The binder covered a largely nonpolar surface of V-type ATP synthase subunit F from Chloroflexota, where several strands and their adjoining loops meet a helix near the C-terminus. Charged side chains lined its edges. All structures and outcomes described here were computed by structure prediction, and none was tested experimentally.

Target sequence: MARITVITTSDLAPGFRLTGARVLVADDAARAERLLRQELEEGRPGIIALLEPFYHALPEDLLHRIQTEYEPLVMPLPDGLPGRGQIARRQRLAEMMRRVIGYSLTFRGEEA

Starting binder, a 77-residue minibinder of four helices: STVAFVTIVIPLGPSVAQSPEREYNKRRLKLIIKKYATEEDIEIIKNSLKKLGEEDDSEDIRKMIKVLKEIIEEVES

Modelled complex:
Amino acid sequence: MARITVITTSDLAPGFRLTGARVLVADDAARAERLLRQELEEGRPGIIALLEPFYHALPEDLLHRIQTEYEPLVMPLPDGLPGRGQIARRQRLAEMMRRVIGYSLTFRGEEA
Amino acid sequence: STVAFVTIVIPLGPSVAQSPEREYNKRRLKLIIKKYATEEDIEIIKNSLKKLGEEDDSEDIRKMIKVLKEIIEEVES
């Protein structure tokens, strides 16, 4: 029942689309904030995963709002995993996501 | 969808494990799992954490797995 929305950059968006998640693309904090505000106005139950640099760039009033309102639930999404350099960090996150997609698909096949 | 849910929840683990807001993030991730995870979602998350730990022995992955397991145990208790 929950809508799963991801607000992320253009370079990370394809990975999230493969999962079937609803992806909104922002390549700067101002656009990410506008998209978040639009989602909050709709007020649909679910989850918004907001890329962590955008989460921490939010105005204090909006940050307070999402921390006190529970529909939808907004969480900071890491923009990478620890690694040497920006490219390695993002690649490591993308690789983990691809592995989890594979585990999910294999799990269903094994249960059949 | 289950794939979308599982694939989003697992990367939220590092936010919980590594952030100065980790108590807040842990509480919210627990609410997400408690409110929205099906039994199948939880089983797939558990299997995924097992396989991730088998393939990557880094400290950050171990911490992520530990935190996610703790949250699931609290939800299931």

Each design carried two swaps in the binder and was compared with the reference, the best design up to that point, which was initially the starting binder.

The first design was L52F+D60E. Binder L52, in helix 3, lay against target M96, R99 and Y103, while D60, in helix 4, touched target P82 and formed a salt bridge with R92. These swaps were predicted to disfavor binding. Both new residues kept the old partners and F52 added target V100, but binder S58 lost its hydrogen bond to target R92 and binder P14 left target P78. The larger side chains may have disturbed the surrounding fit.

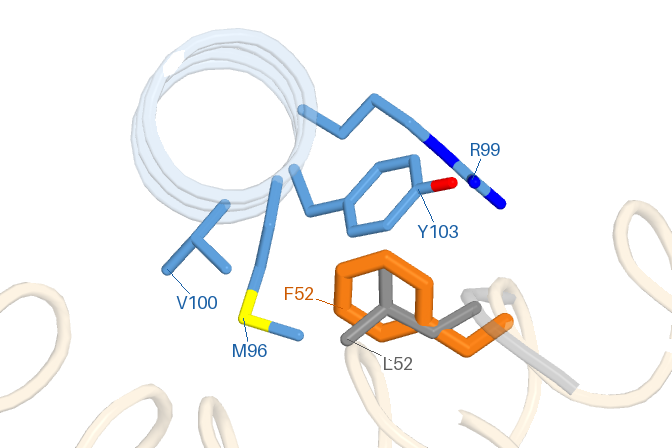
L52F with target M96, R99, V100 and Y103; in the close-ups the old side chain is gray, the new one orange and the target's residues blue. The close-ups each come from a single predicted structure, whose polar contacts are dashed; the text follows the consensus of the predictions, so the two can differ.

In I8Y+I32Q, binder I8 of helix 1 had contacted target I4, V6 and F16, and I32 of helix 2 had contacted target I47, L73 and M75. Incorporating the pair sharply reduced predicted affinity. The model could not place the binder reliably. Both sites were hydrophobic, so a bulky phenol or a buried amide could each have been costly.

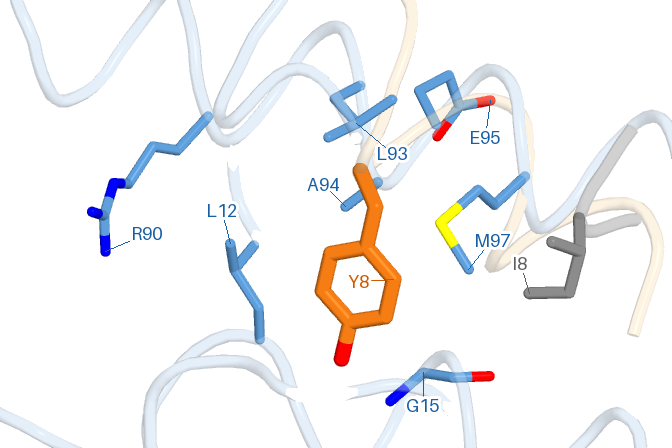
I8Y laid onto the reference pose, with target L12, G15, L93, A94 and M97.

S15D+L52N changed binder S15, which hydrogen-bonded to the backbone of target P76, and again L52, beside target M96, R99 and Y103. When these swaps were applied, modelled binding weakened greatly. D15 hydrogen-bonded to target H56 but sat near the like-charged E52, and N52 made only a hydrogen bond to target R99. The binder shifted, and its V3 and A4 left target T19. Charge repulsion and lost nonpolar contact probably outweighed the new bonds.

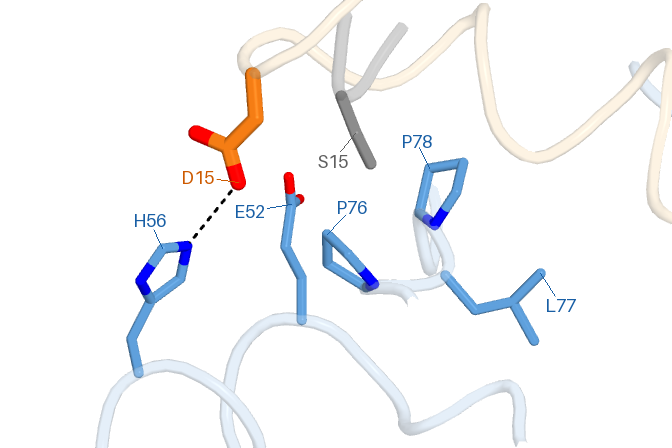
S15D with target E52, H56, P76, L77 and P78.

F5A+E40Y replaced binder F5, which rested on target I4 and I47, and E40 of helix 3, which paired with target R108. For this variant, the computed strength of binding shrank steeply. No dependable binding arrangement emerged. Alanine would leave a gap over the target's strands and tyrosine cannot form a salt bridge, but the two effects were not separated.

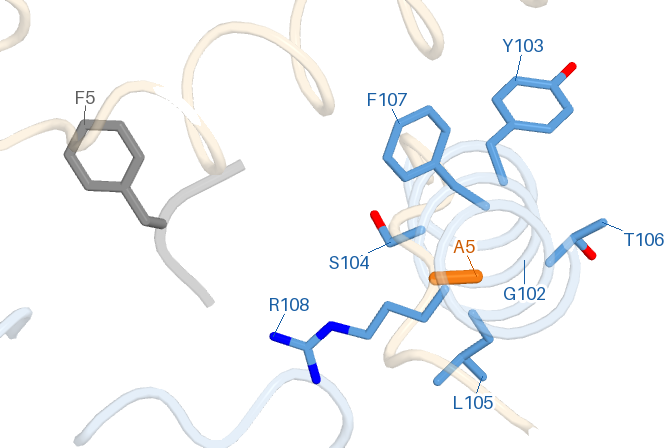
F5A laid onto the reference pose, with target Y103, S104, L105, F107 and R108.

S15A+I44T removed the binder hydroxyl that bonded to target P76 and altered I44 of helix 3, which touched target S104 and F107. This pair underperformed the reference in predicted binding. A15 touched only target P78, and T44 only target S104. Losing either the hydrogen bond or the contact with the F107 ring could account for the decline.

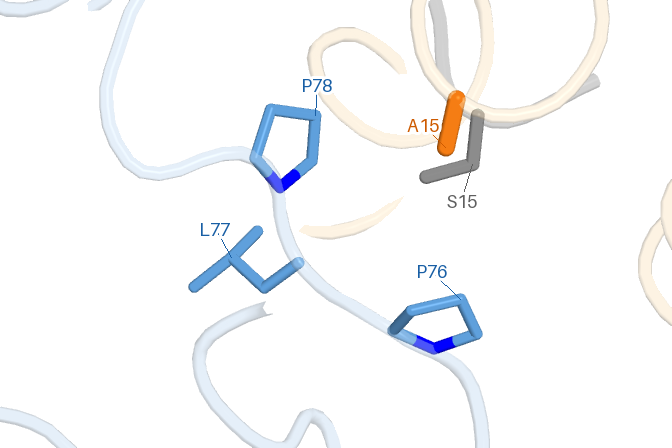
S15A with target P76, L77 and P78.

In R28K+D60E, binder R28 of helix 2 had hydrogen-bonded to the backbone of target I66 and E69 and touched M75, while D60 had met target P82 and R92. The variant's predicted affinity was far lower than the reference's. Its position on the target was uncertain. D60E had retained a defined complex in the first design, which cast suspicion on R28K: lysine keeps the charge but cannot bridge backbone carbonyls as readily as arginine.

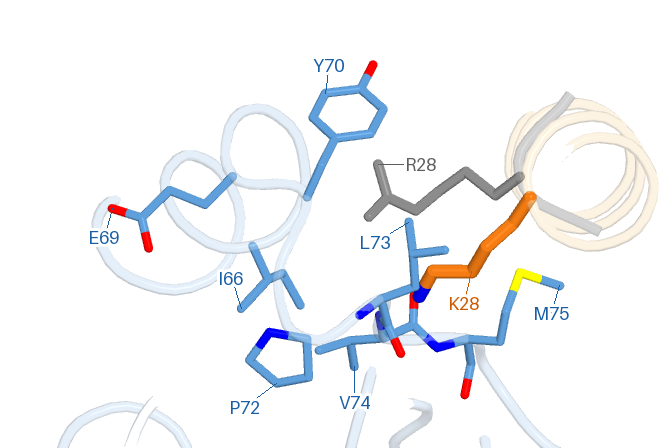
R28K laid onto the reference pose, with target I66, E69, Y70, L73 and M75.

S1Y+Y36L changed binder S1, which only grazed target I4 and T19, and Y36 of helix 2, which contacted target A2, G46 and I47 and hydrogen-bonded to the G46 backbone. The swaps disfavored binding in the model. Y1 reached target M1, whereas L36 kept G46 and I47 but lost A2 and the hydrogen bond. Binder A4 also lost its backbone bond to target T19, and binder E40 its salt bridge. The missing tyrosine hydroxyl was one plausible cause.

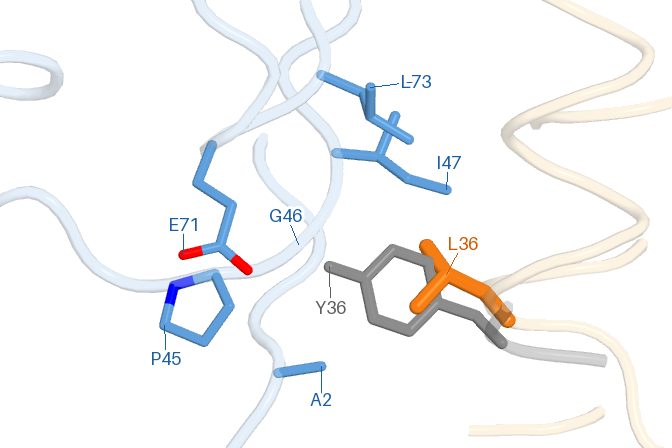
Y36L with target A2, P45, G46 and I47.

S48L+E55L altered two helix 3 residues of the binder: S48 touched target Y103, and E55 hydrogen-bonded to that tyrosine and formed a salt bridge with target R99. Incorporating both leucines cut predicted affinity severely. The complex was no longer well defined. Leucine could make neither polar bond at position 55 and may have been too large at 48.

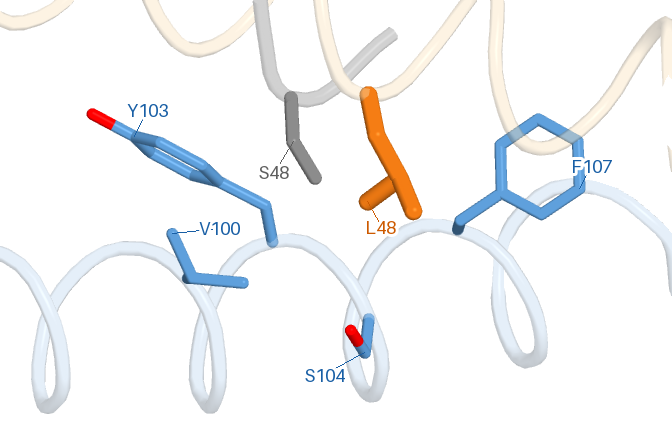
S48L laid onto the reference pose, with target V100, Y103, S104 and F107.

L12I+D60P involved binder L12 of helix 1, which sat against target M75 and L77, and D60, next to target P82 and R92. With these swaps applied, computed binding weakened drastically. No trustworthy contacts could be read. Proline removes the charge facing target R92 and can distort a helix, making it a likelier cause than the conservative isoleucine.

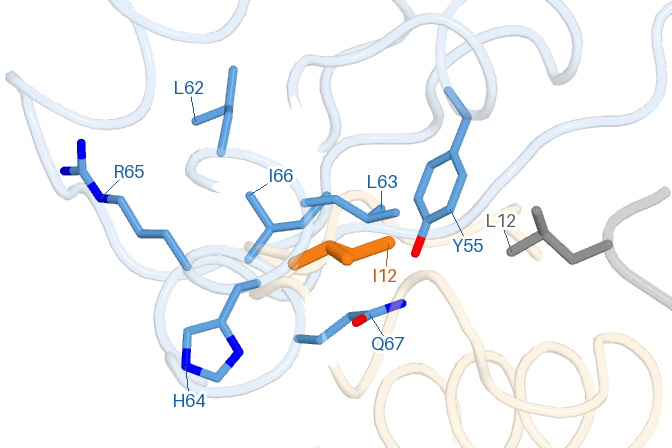
L12I laid onto the reference pose, with target Y55, L63, I66 and Q67.

E55M+S58A changed binder E55, the partner of target R99 and Y103, and the loop residue S58, which hydrogen-bonded to target R92. The predicted strength of binding fell a long way. The model did not settle on a placement. Position 55 had now twice been made nonpolar with this result, suggesting that the target's arginine-rich edge needed polar partners, although a second swap was present each time.

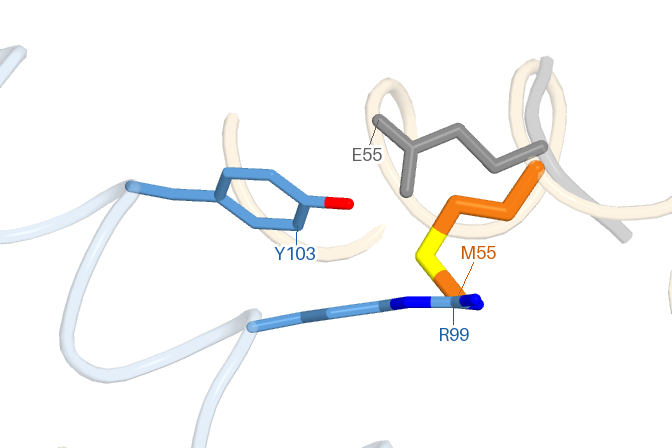
E55M laid onto the reference pose, with target R99 and Y103.

In L12E+M64A, binder L12 had covered target M75 and L77, and M64 of helix 4 had touched target M96. This pair greatly underperformed the reference in computed binding. The binder's placement was again unreliable. Glutamate would bring a charge onto a hydrophobic strand, and alanine would probably fall short of the target methionine.

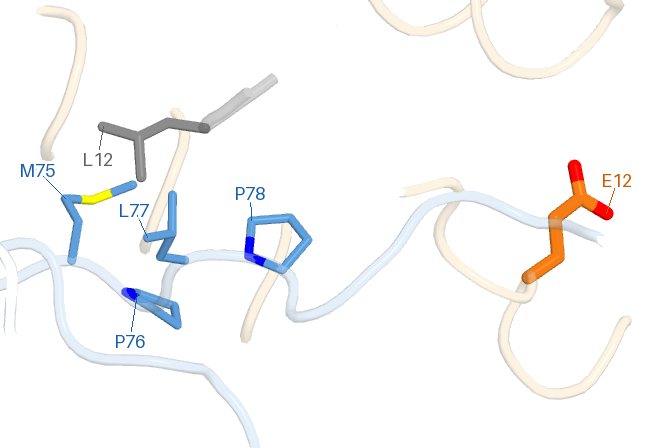
L12E laid onto the reference pose, with target M75, P76, L77 and P78.

P14L+Y24L replaced binder P14 of helix 1, which touched target P78 and L81, and Y24 of helix 2, which touched target Q67. The variant's predicted affinity was higher, and it became the reference. Both leucines kept the same partners. Binder P11 moved from target M96 to P78, and binder R28 exchanged target M75 for Q67 and L73. These contacts did not clearly explain the gain, though removing a proline may have steadied helix 1.

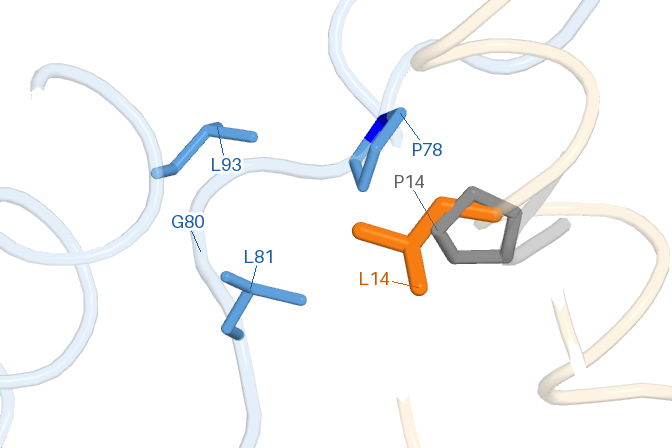
P14L with target P78, G80, L81 and L93.

On that background, N25Q+S48T changed binder N25 of helix 2, beside target P76, and S48, beside target Y103. These swaps were predicted to favor binding and were carried forward. Q25 kept P76 and added a hydrogen bond to target Y55, while T48 kept Y103 and added target V100. Binder V3 also gained target L105. Each swap added a single carbon, which apparently extended its reach without crowding.

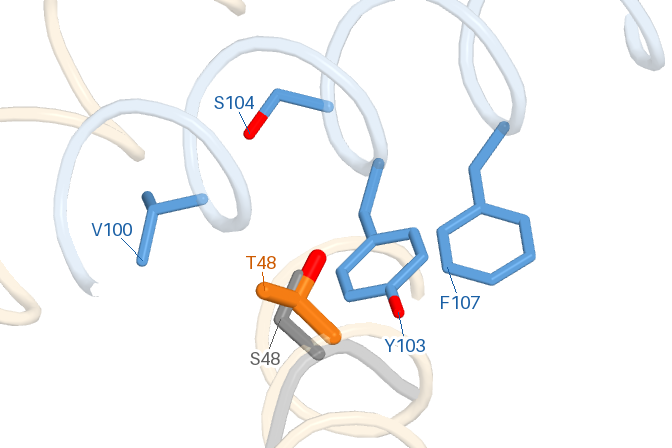
S48T with target V100, Y103, S104 and F107.

A4M+L29I altered binder A4, which nestled against target T19 and A21, and L29 of helix 2, which only brushed target M75. Incorporating them reduced predicted affinity. I29 made fuller contact with M75, and M4 reached target I4, G20 and A21 but left T19. Binder V3 also lost T19, and binder F5 lost target I4 and I47. The long methionine may have pried the start of helix 1 from its seat.

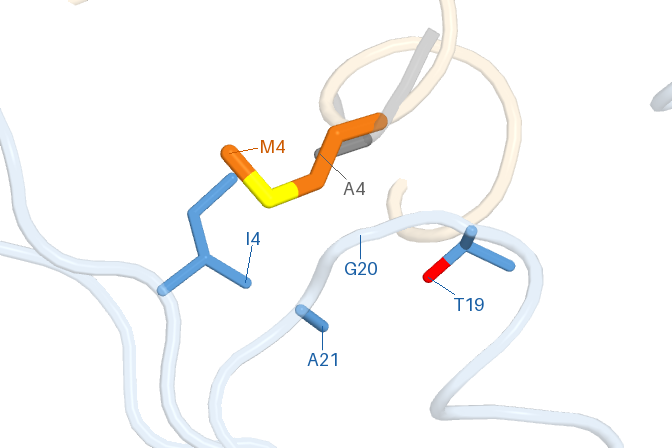
A4M with target I4, T19, G20 and A21.

L14P+I44E restored proline at binder position 14, where leucine touched target P78 and L81, and changed I44, which now contacted target S104, F107 and R108. When these swaps were applied, modelled binding weakened markedly. The binder shifted, and neither new residue held a lasting contact. Because the starting binder had accommodated P14, the glutamate facing target F107 was the likelier cause of so large a drop.

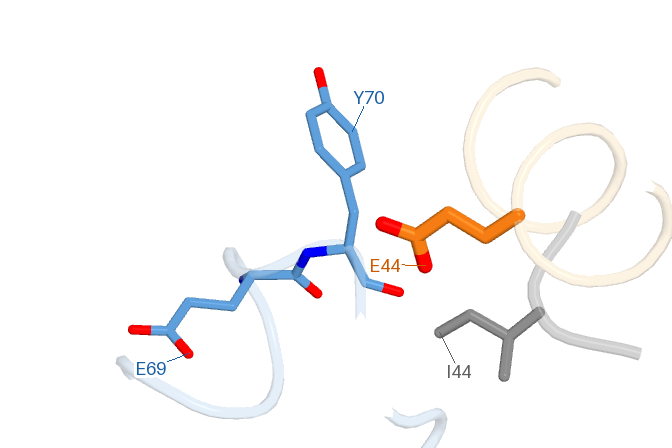
I44E, with the old binder laid onto the new pose, beside target E69 and Y70.

P11L+L12I changed adjacent helix 1 residues of the binder: P11 touched target L77, P78 and M97, and L12 touched target M75 and L77. For this variant, the predicted strength of binding grew, and it became the reference. L11 kept the proline's partners and added target F16, while I12 retained only M75. Binder S15 switched its hydrogen bond from target P76 to E52. Leucine probably filled the hydrophobic site better and regularized the helix. Isoleucine was evidently tolerated at 12, reinforcing the earlier suspicion of D60P.

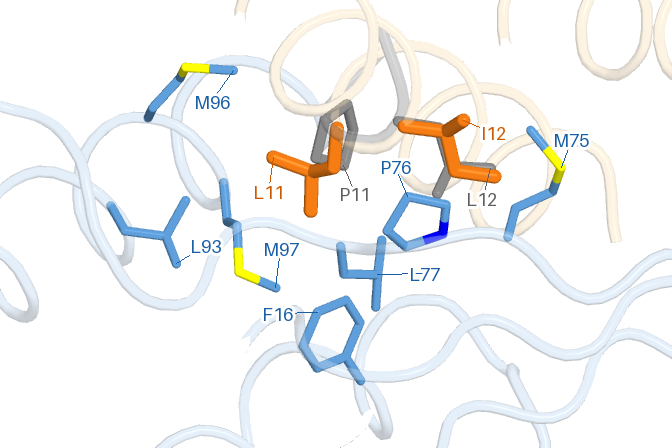
P11L+L12I with target F16, M75, L77 and M97.

V3F+I12Y changed binder V3, which lay among target T19, I101 and L105, and I12, on target M75. This pair fell far below the reference in predicted binding. F3 lost I101 while gaining target S104 and R108, and Y12 added target P76. However, binder L11 lost target L77, binder L14 lost target P78, and binder S15 lost close contact with target E52. The rings may have wedged helix 1 out of its close fit.

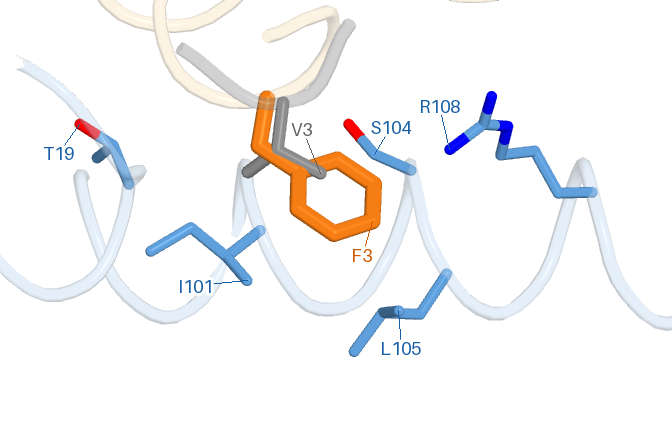
V3F with target T19, I101, S104, L105 and R108.

The best design overall was P11L+L12I+P14L+Y24L+N25Q+S48T. It was predicted to bind far better than the starting binder, with a confidently modelled interface.

Final binder: STVAFVTIVILIGLSVAQSPERELQKRRLKLIIKKYATEEDIEIIKNTLKKLGEEDDSEDIRKMIKVLKEIIEEVES

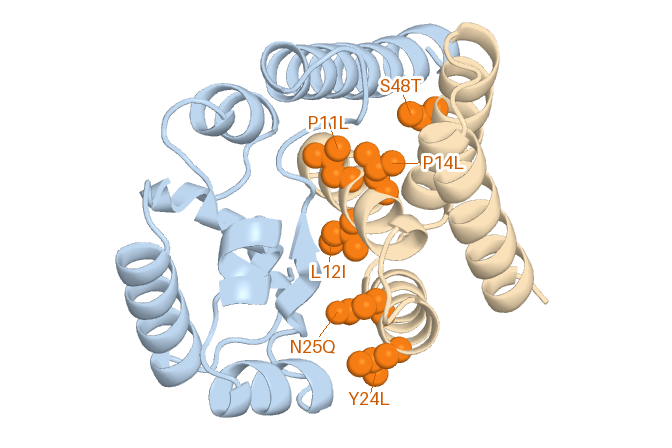
The final complex, with the target pale blue, the binder pale orange and the side chains that differ from the start as orange spheres.

Because swaps came in pairs, preferences at single positions remained inferences. The predictions favored a closely fitted, hydrophobic helix 1 on the binder: small V3 and A4 at target T19, F5 over target I4 and I47, I8 and L11 at target F16, an aliphatic residue at 12 on target M75, and L14 by target P78 and L81. Binder S15 supplied a neutral hydroxyl near target E52.

In helix 2, they favored nonpolar I32 over the target's strands, with hydrogen bonds from binder Q25 to target Y55 and from binder R28 and Y36 to the target backbone. Along the target's C-terminal helix, they favored binder I44 at target F107, compact T48 at target V100 and Y103, and L52 at target Y103. Binder E55, D56 and S58 provided polar partners for target R99 and R92.

The predictions argued against prolines in the binding helices, bulky residues at binder positions 3, 4, 8 and 12, polar or charged groups on the hydrophobic patches, an acid near target E52, and removal of the polar bonds at the rim.